Biochemist: The target is immunity protein 50 of a polymorphic toxin system, from Bradyrhizobium.

Target sequence: MADSFNSLPWHDAQLLELTIDRRNPGARDEVRVQVIWPDGGHATLFFRDCYAVTADMNFGINADELILSASLIEDDPGLASIRNKWGPRGVTLEMLRCYRLETSSTASVLRIYAERFEVA

Starting minibinder: SYDPLLAELRRRLTALLAEHQVEVAKVETEEEAEAKAEEAIAKMEEVLEEVLEKARPRGDAELEHQIERLVKHKFAFAREDMLMRQEEIRAAQ

Predicted complex (target, then binder):
Amino acid sequence: MADSFNSLPWHDAQLLELTIDRRNPGARDEVRVQVIWPDGGHATLFFRDCYAVTADMNFGINADELILSASLIEDDPGLASIRNKWGPRGVTLEMLRCYRLETSSTASVLRIYAERFEVA
Amino acid sequence: SYDPLLAELRRRLTALLAEHQVEVAKVETEEEAEAKAEEAIAKMEEVLEEVLEKARPRGDAELEHQIERLVKHKFAFAREDMLMRQEEIRAAQ
Repeated sequence: MADSFNSLPWHDAQLLELTIDRRNPGARDEVRVQVIWPDGGHATLFFRDCYAVTADMNFGINADELILSASLIEDDPGLASIRNKWGPRGVTLEMLRCYRLETSSTASVLRIYAERFEVA
Repeated sequence: SYDPLLAELRRRLTALLAEHQVEVAKVETEEEAEAKAEEAIAKMEEVLEEVLEKARPRGDAELEHQIERLVKHKFAFAREDMLMRQEEIRAAQ
């Protein structure tokens, strides 16, 4: 069950930045997330070949944006919804996954639907 | 980030899809709608091959992936226009 995404040290990591890159729609559909890991290391997560992103972000709270958890969600209803939208058009999205991130201090929730991810 | 080949590809595919939208709206049978989509897709495949040929010497696998991905989505839109016309035809019967 462990995935390379799931095994990253998400708990108490700090969420710094979310970038939704719309400069090349349909060709390069990319979301980037910048974090500081609990050990102080910086990383950028690249979610490539995205089909959707949802973000319920809470602002105005005077606190670091600490991550409670992040994981792949295998039974996410959004996966089925996206596949049903694209499948009749001939796009099966076999590699599509739901990446879910939840913060503790602000109770924000981020869902990224992408076929690939990388850490740099 | 912005690549002239992707811009050229997007422009040409958008023009082909617009032409398809006009042509498929005129068909009177579901079979004709399917044939129009096949024609549009065939034209887009020719554009894909021309653009891929220009991109390959650069050795940029991510660019080639982006080219292929953009075309895949345009095929999907051509099929969507076909499916919508087929539904209109069925509803008129």

Structural biologist: All the structures and binding outcomes here are predictions, with no experimental measurements behind them.

Biochemist: What does Tyr2→Glu in the binder do?

Structural biologist: Computed binding goes up. In the binder's N-terminal loop, Tyr2 only grazes the target's Asn24, whereas glutamate rests against it and forms a hydrogen bond. A carboxylate is a good partner for an amide, which may explain the gain. Binder Arg69 also picks up a hydrogen bond to target Tyr51. This design becomes the parent sequence, on which further substitutions are made.

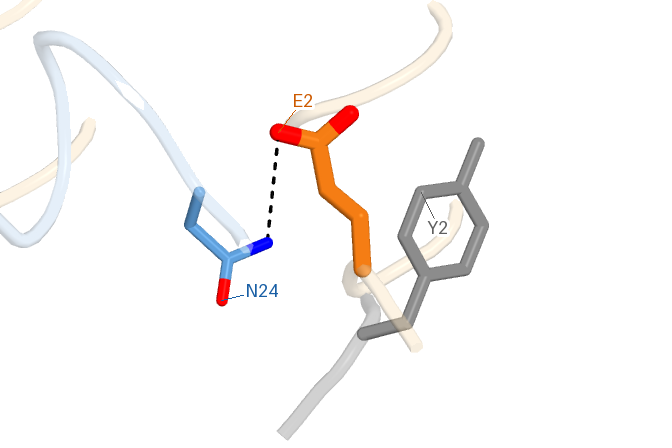
Tyr2→Glu beside target Asn24, with the old side chain gray, the new one orange and the target's residues blue. Each close-up shows one of several predicted models, with close polar atoms joined by dashes; the description keeps to bonds found in a majority of the models.

Biochemist: What about Arg12→Gln, Ala35→Glu and Glu80→Phe together?

Structural biologist: Computed binding goes down sharply. Binder positions 12 and 35, in helices 1 and 2, have no lasting contact with the target before or after. In helix 3, Phe80 still lies against target Arg89 but cannot make glutamate's salt bridge. Binder Leu70 and His73 also lose their packing with target Ala27 and Tyr51, respectively. This design alone cannot say which substitution is responsible.

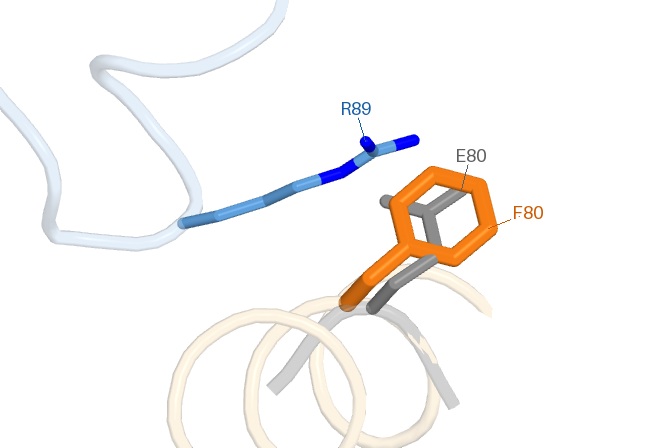
Glu80→Phe beside target Arg89.

Biochemist: And Glu80→Phe by itself?

Structural biologist: Computed binding is about level, so the parent sequence stays. Phenylalanine keeps the contact with target Arg89, while the salt bridge goes, as does binder Arg69's hydrogen bond to target Tyr51. Both seem dispensable. The previous drop therefore probably involves Arg12→Gln, Ala35→Glu or the combination.

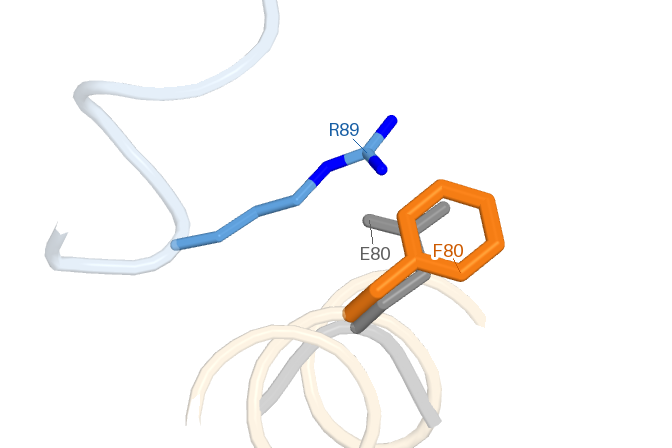
Glu80→Phe alone, with target Arg89.

Biochemist: How does Val51→Ile fare?

Structural biologist: It leaves computed binding essentially unchanged and is not kept. Neither side chain at this helix 2 position makes a stable contact with the target, and the binder appears to tolerate the extra carbon.

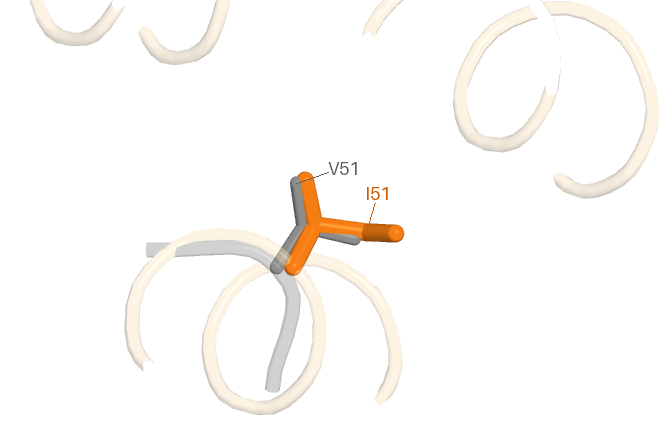
Val51→Ile, with no target residue near enough to draw.

Biochemist: Suppose we combine Glu68→Arg, Val71→Ala and Phe77→Gln.

Structural biologist: Computed binding goes up, and all three helix 3 substitutions join Glu2 in the parent sequence. The contacts do not explain why. Binder positions 68 and 71 never settle against the target, and Gln77 gives up phenylalanine's faint contact with target Trp86. Binder Arg69 even loses its hydrogen bond to target Tyr51. No single substitution can take the credit.

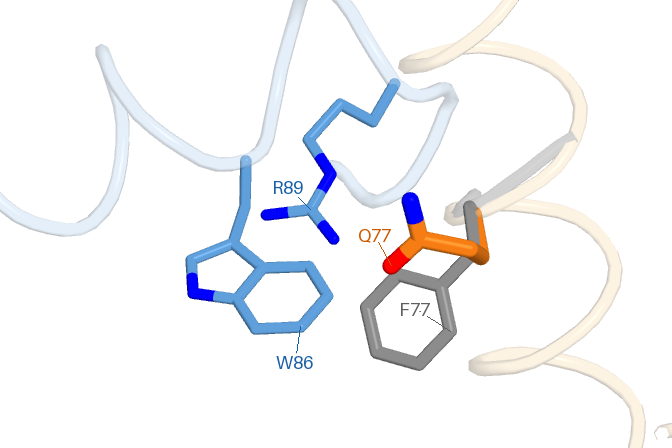
Phe77→Gln with target Trp86 and Arg89.

Biochemist: What happens with Leu70→Ile?

Structural biologist: There is a large fall in computed binding. Both isomers reach from helix 3 to Ala27 in a target loop, but the surrounding contacts suffer. Binder Leu6 leaves target Ala27, binder Gln66 leaves target Arg28, and binder Arg10 loses its hydrogen bond to the backbone of target Pro25. Isoleucine branches closer to the backbone, which may alter how this loop sits against helices 1 and 3.

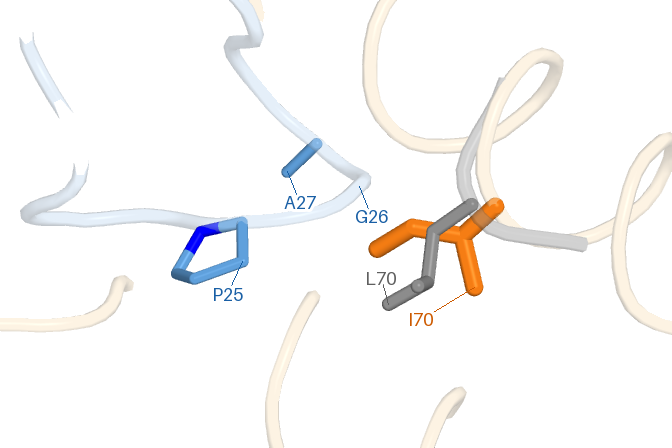
Leu70→Ile with target Pro25, Gly26 and Ala27.

Biochemist: And Leu70→Met?

Structural biologist: Computed binding goes down, though less steeply. Methionine also meets target Ala27, but the bond from binder Arg10 to the target's Pro25 backbone is again missing. I infer that being hydrophobic is not enough here, and that leucine's particular shape matters.

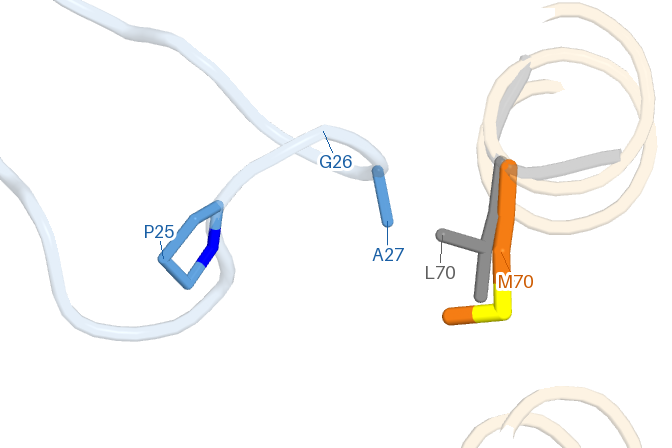
Leu70→Met with target Pro25, Gly26 and Ala27.

Biochemist: What comes of Glu2→Arg, Gln66→His and Arg69→His?

Structural biologist: Together they lower computed binding. Binder Arg2 loses the hydrogen bond to target Asn24 and brings its positive charge near target Arg23. In helix 3, His66 keeps glutamine's contacts with target Ala27 and Arg28. Binder Arg69 normally forms salt bridges with target Asp29 and Asp49, lies against Tyr51, and hydrogen-bonds to the backbone of Gly26 and Cys50, whereas histidine merely touches Asp49. Positions 2 and 69 are both plausible causes, but this design does not separate them.

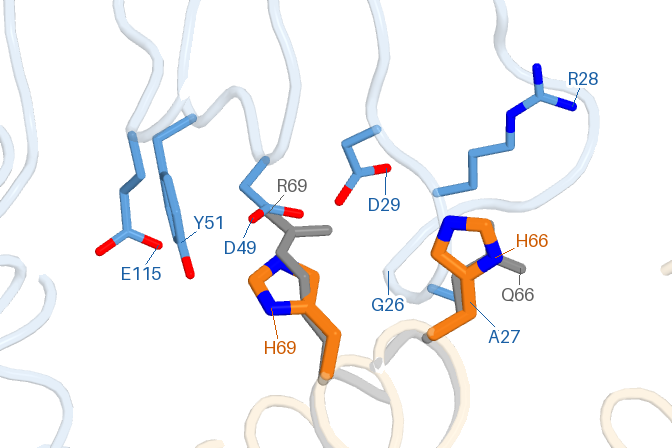
Arg69→His and Gln66→His among target residues including Ala27, Arg28, Asp29 and Asp49.

Biochemist: How about Leu6→Met, Ala76→Asp and Leu83→Phe?

Structural biologist: Computed binding drops steeply, and the binder cannot be placed reliably on the target, so there are no new contacts to read. In the parent sequence, Leu6 meets target Ala27, Ala76 nestles against target Trp86 and Arg89, and Leu83 touches target Pro88. Disturbing any of these nonpolar contacts could contribute.

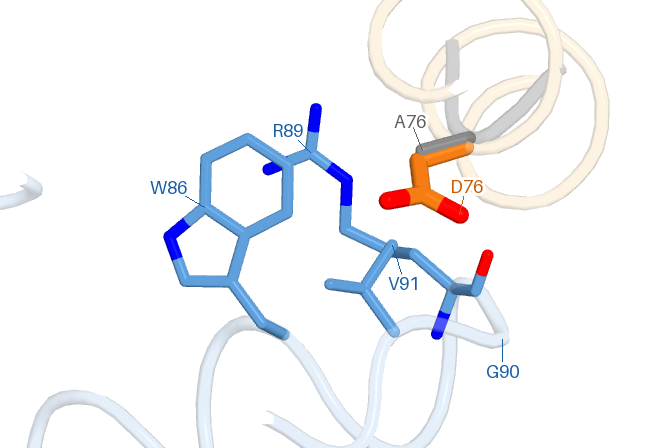
Ala76→Asp laid onto the parent sequence's pose, with target Trp86, Arg89, Gly90 and Val91.

Biochemist: What do Glu2→Gln, Arg69→Ile and His73→Met give?

Structural biologist: A large loss of computed binding, with no trustworthy model of the complex. Gln2 removes the charge beside target Asn24, and isoleucine cannot reproduce Arg69's salt bridges. Binder His73 normally fits against target Gly26, Tyr51 and Trp86, hydrogen-bonding to Tyr51 and the Gly26 backbone, a role methionine is ill suited to. Losing so much polar chemistry probably matters, though each substitution's share is unknown.

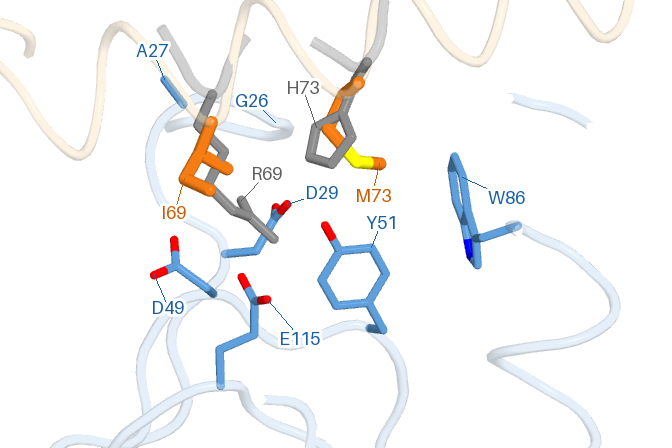
Arg69→Ile and His73→Met with target residues including Gly26, Asp29, Asp49, Tyr51 and Trp86.

Biochemist: What does Ala76→Asp do alone?

Structural biologist: It sends computed binding far down and leaves the binder's placement uncertain. One might expect aspartate to pair with target Arg89, but alanine sits against both that residue and the Trp86 ring. A larger, charged group probably fits poorly there and is costly to strip of water. This substitution could account for the earlier drop with Leu6→Met and Leu83→Phe, though that does not clear those two.

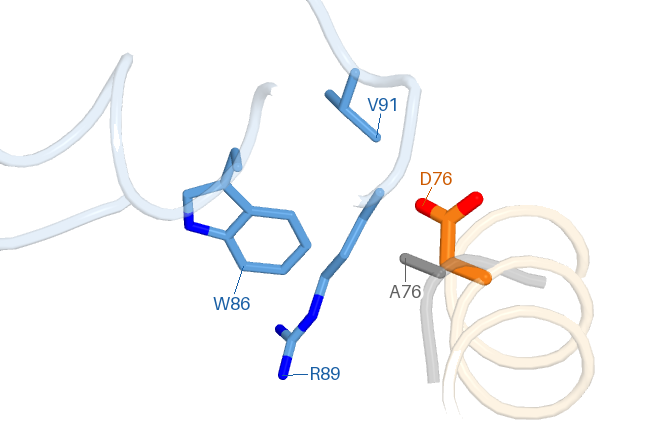
Ala76→Asp with target Trp86, Arg89 and Val91.

Biochemist: How does Glu80→Phe behave in the current parent sequence?

Structural biologist: Again computed binding hardly moves, and the substitution is not kept. In this background, Glu80 already touches target Arg89 without a salt bridge, and phenylalanine does likewise. Binder Ala76 loses its contact with that arginine, at no evident cost.

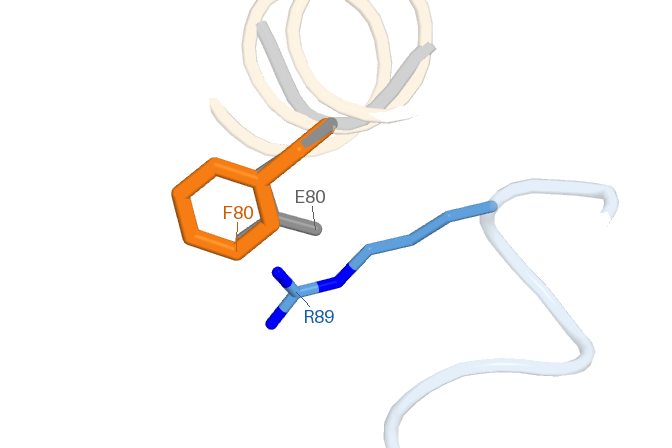
Glu80→Phe next to target Arg89.

Biochemist: And Glu80→Asn?

Structural biologist: Computed binding holds about steady, so Glu80 stays. Asparagine keeps the contact with target Arg89 and adds a hydrogen bond to it. Acidic, aromatic and neutral polar side chains all fare alike here, so an extra modelled bond need not bring a gain.

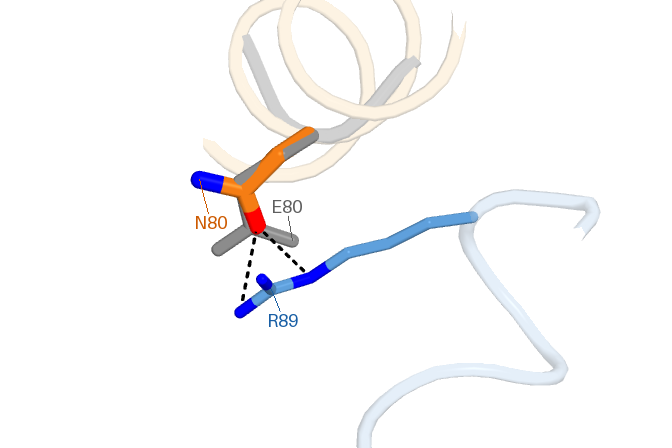
Glu80→Asn next to target Arg89.

Biochemist: What is the result of Glu2→Lys, Arg69→Phe and Ala76→Pro?

Structural biologist: Computed binding goes down a long way, and no dependable arrangement of the complex emerges. Lysine reverses the charge beside target Asn24, and phenylalanine offers no positive charge to target Asp29 and Asp49. Proline may distort helix 3 where it meets target Trp86 and Arg89. Any of these could be at fault.

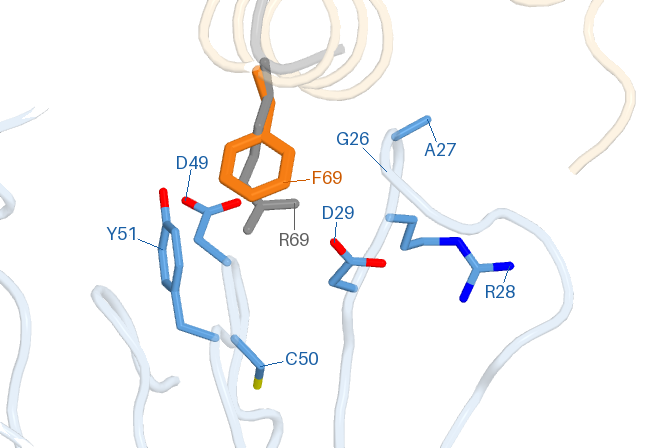
Arg69→Phe with target residues including Gly26, Asp29, Asp49, Cys50 and Tyr51.

Biochemist: What about Leu70→Gly?

Structural biologist: That brings computed binding down. Without a side chain, position 70 only skims target Gly26 and Ala27, and binder Leu6 loses Ala27 too. Glycine also tends to loosen helices. Still, it costs less than isoleucine, which suggests that an ill-fitting shape can be more disruptive here than a gap.

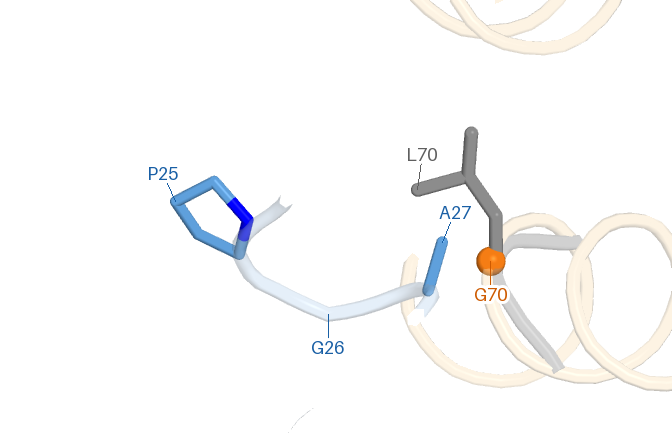
Leu70→Gly with target Pro25, Gly26 and Ala27.

Biochemist: And Leu70→Arg with Arg79→Leu and Glu80→Thr?

Structural biologist: Computed binding falls heavily, and the model is too uncertain to assign contacts. Arg70 puts a long, charged side chain where leucine meets target Ala27. Leu79 replaces a helix 3 arginine that lies along target Arg89 and Gly90 and hydrogen-bonds to the Arg89 backbone. Since position 80 tolerates other residues beside Arg89, I suspect 70 or 79, but neither is isolated.

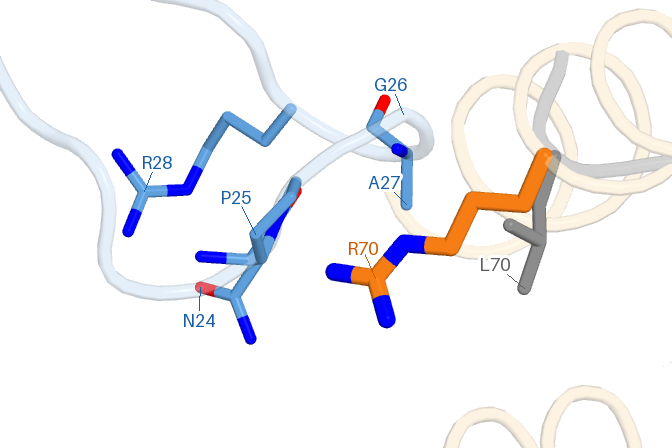
Leu70→Arg laid onto the parent sequence's pose, with target Asn24 through Arg28.

Biochemist: How does Gln66→Met turn out?

Structural biologist: Computed binding goes down. Methionine keeps the contacts with target Ala27 and Arg28 and adds one to Asn24, while binder Glu62 switches its salt bridge from target Arg116 to Arg28. That exchange may be unfavorable, but the contacts give no clear explanation.

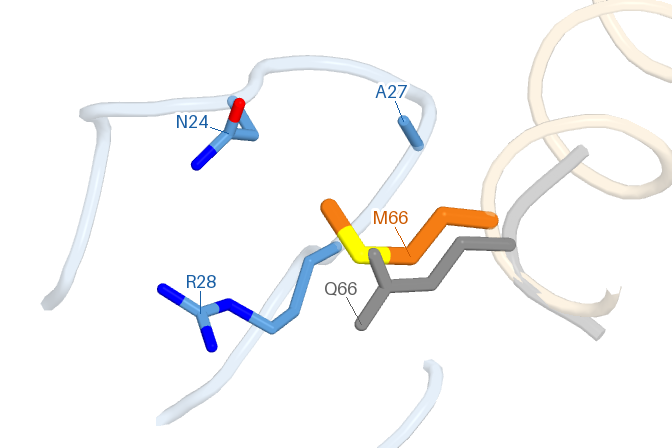
Gln66→Met with target Asn24, Ala27 and Arg28.

Biochemist: What does Arg69→His do on its own?

Structural biologist: It lowers computed binding. Histidine touches target Asp49 and Tyr51 but loses the salt bridges to Asp29 and Asp49 and the backbone bonds to Gly26 and Cys50. Binder His65 gains a hydrogen bond to target Arg116, and binder Lys72 a salt bridge to target Glu115, apparently without making up the loss. A short, mostly neutral ring seems unable to replace arginine's reach and charge.

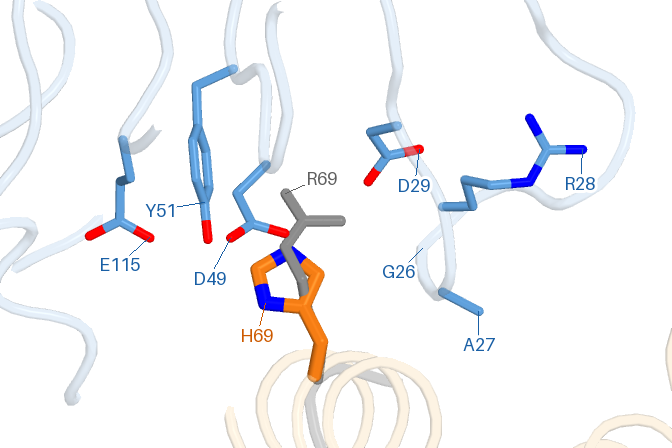
Arg69→His with target residues including Gly26, Asp29, Asp49, Tyr51 and Glu115.

Biochemist: What about Leu70→His, Ala76→Gly and Glu80→Asn?

Structural biologist: Computed binding goes sharply down. His70 only brushes target Gly26 and Ala27, while Gly76 loses target Trp86 and scarcely reaches Arg89, which Asn80 still touches. Binder Arg10 loses its bond to the target's Pro25 backbone, although binder Arg69 regains one to target Tyr51. Because Glu80→Asn is neutral alone, looser packing at 70 and 76 is the likelier cause.

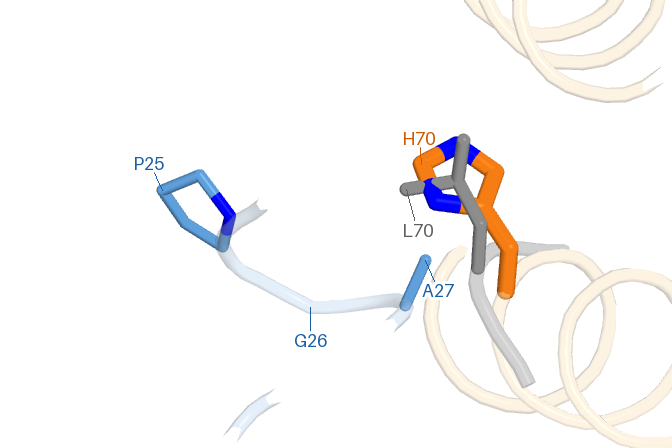
Leu70→His with target Pro25, Gly26 and Ala27.

Biochemist: Which design is best overall?

Structural biologist: The one carrying Tyr2→Glu, Glu68→Arg, Val71→Ala and Phe77→Gln. Its computed binding is far above the starting design's, and its interface is predicted with confidence.

Final sequence: SEDPLLAELRRRLTALLAEHQVEVAKVETEEEAEAKAEEAIAKMEEVLEEVLEKARPRGDAELEHQIRRLAKHKFAQAREDMLMRQEEIRAAQ

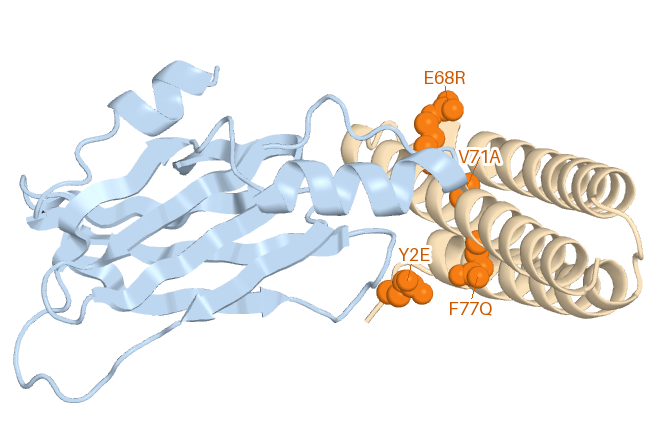
The final complex, with the target pale blue, the binder pale orange and the side chains that differ from the start as orange spheres.

Biochemist: So what does this target want from a binder?

Structural biologist: The predictions favor an interface carried by helix 3. At its polar center, they favor arginine at 69, reaching target Asp29, Asp49 and the nearby backbone. Beside it, binder His73 hydrogen-bonds to target Gly26 and Tyr51, though it is never changed alone. Along the target loop from Asn24 to Arg28, they favor leucine at 70, glutamine over methionine at 66, and glutamate over tyrosine at 2, with binder Leu6 and Arg10 in support. Against target Trp86 and Arg89, they favor small, nonpolar alanine at 76. Binder Arg68, Ala71 and Gln77 help as a set for unclear reasons, while position 80 accepts varied chemistry.

The predictions argue against reshaping or removing the Leu70 side chain, putting aspartate at 76, or giving up Arg69's length and charge.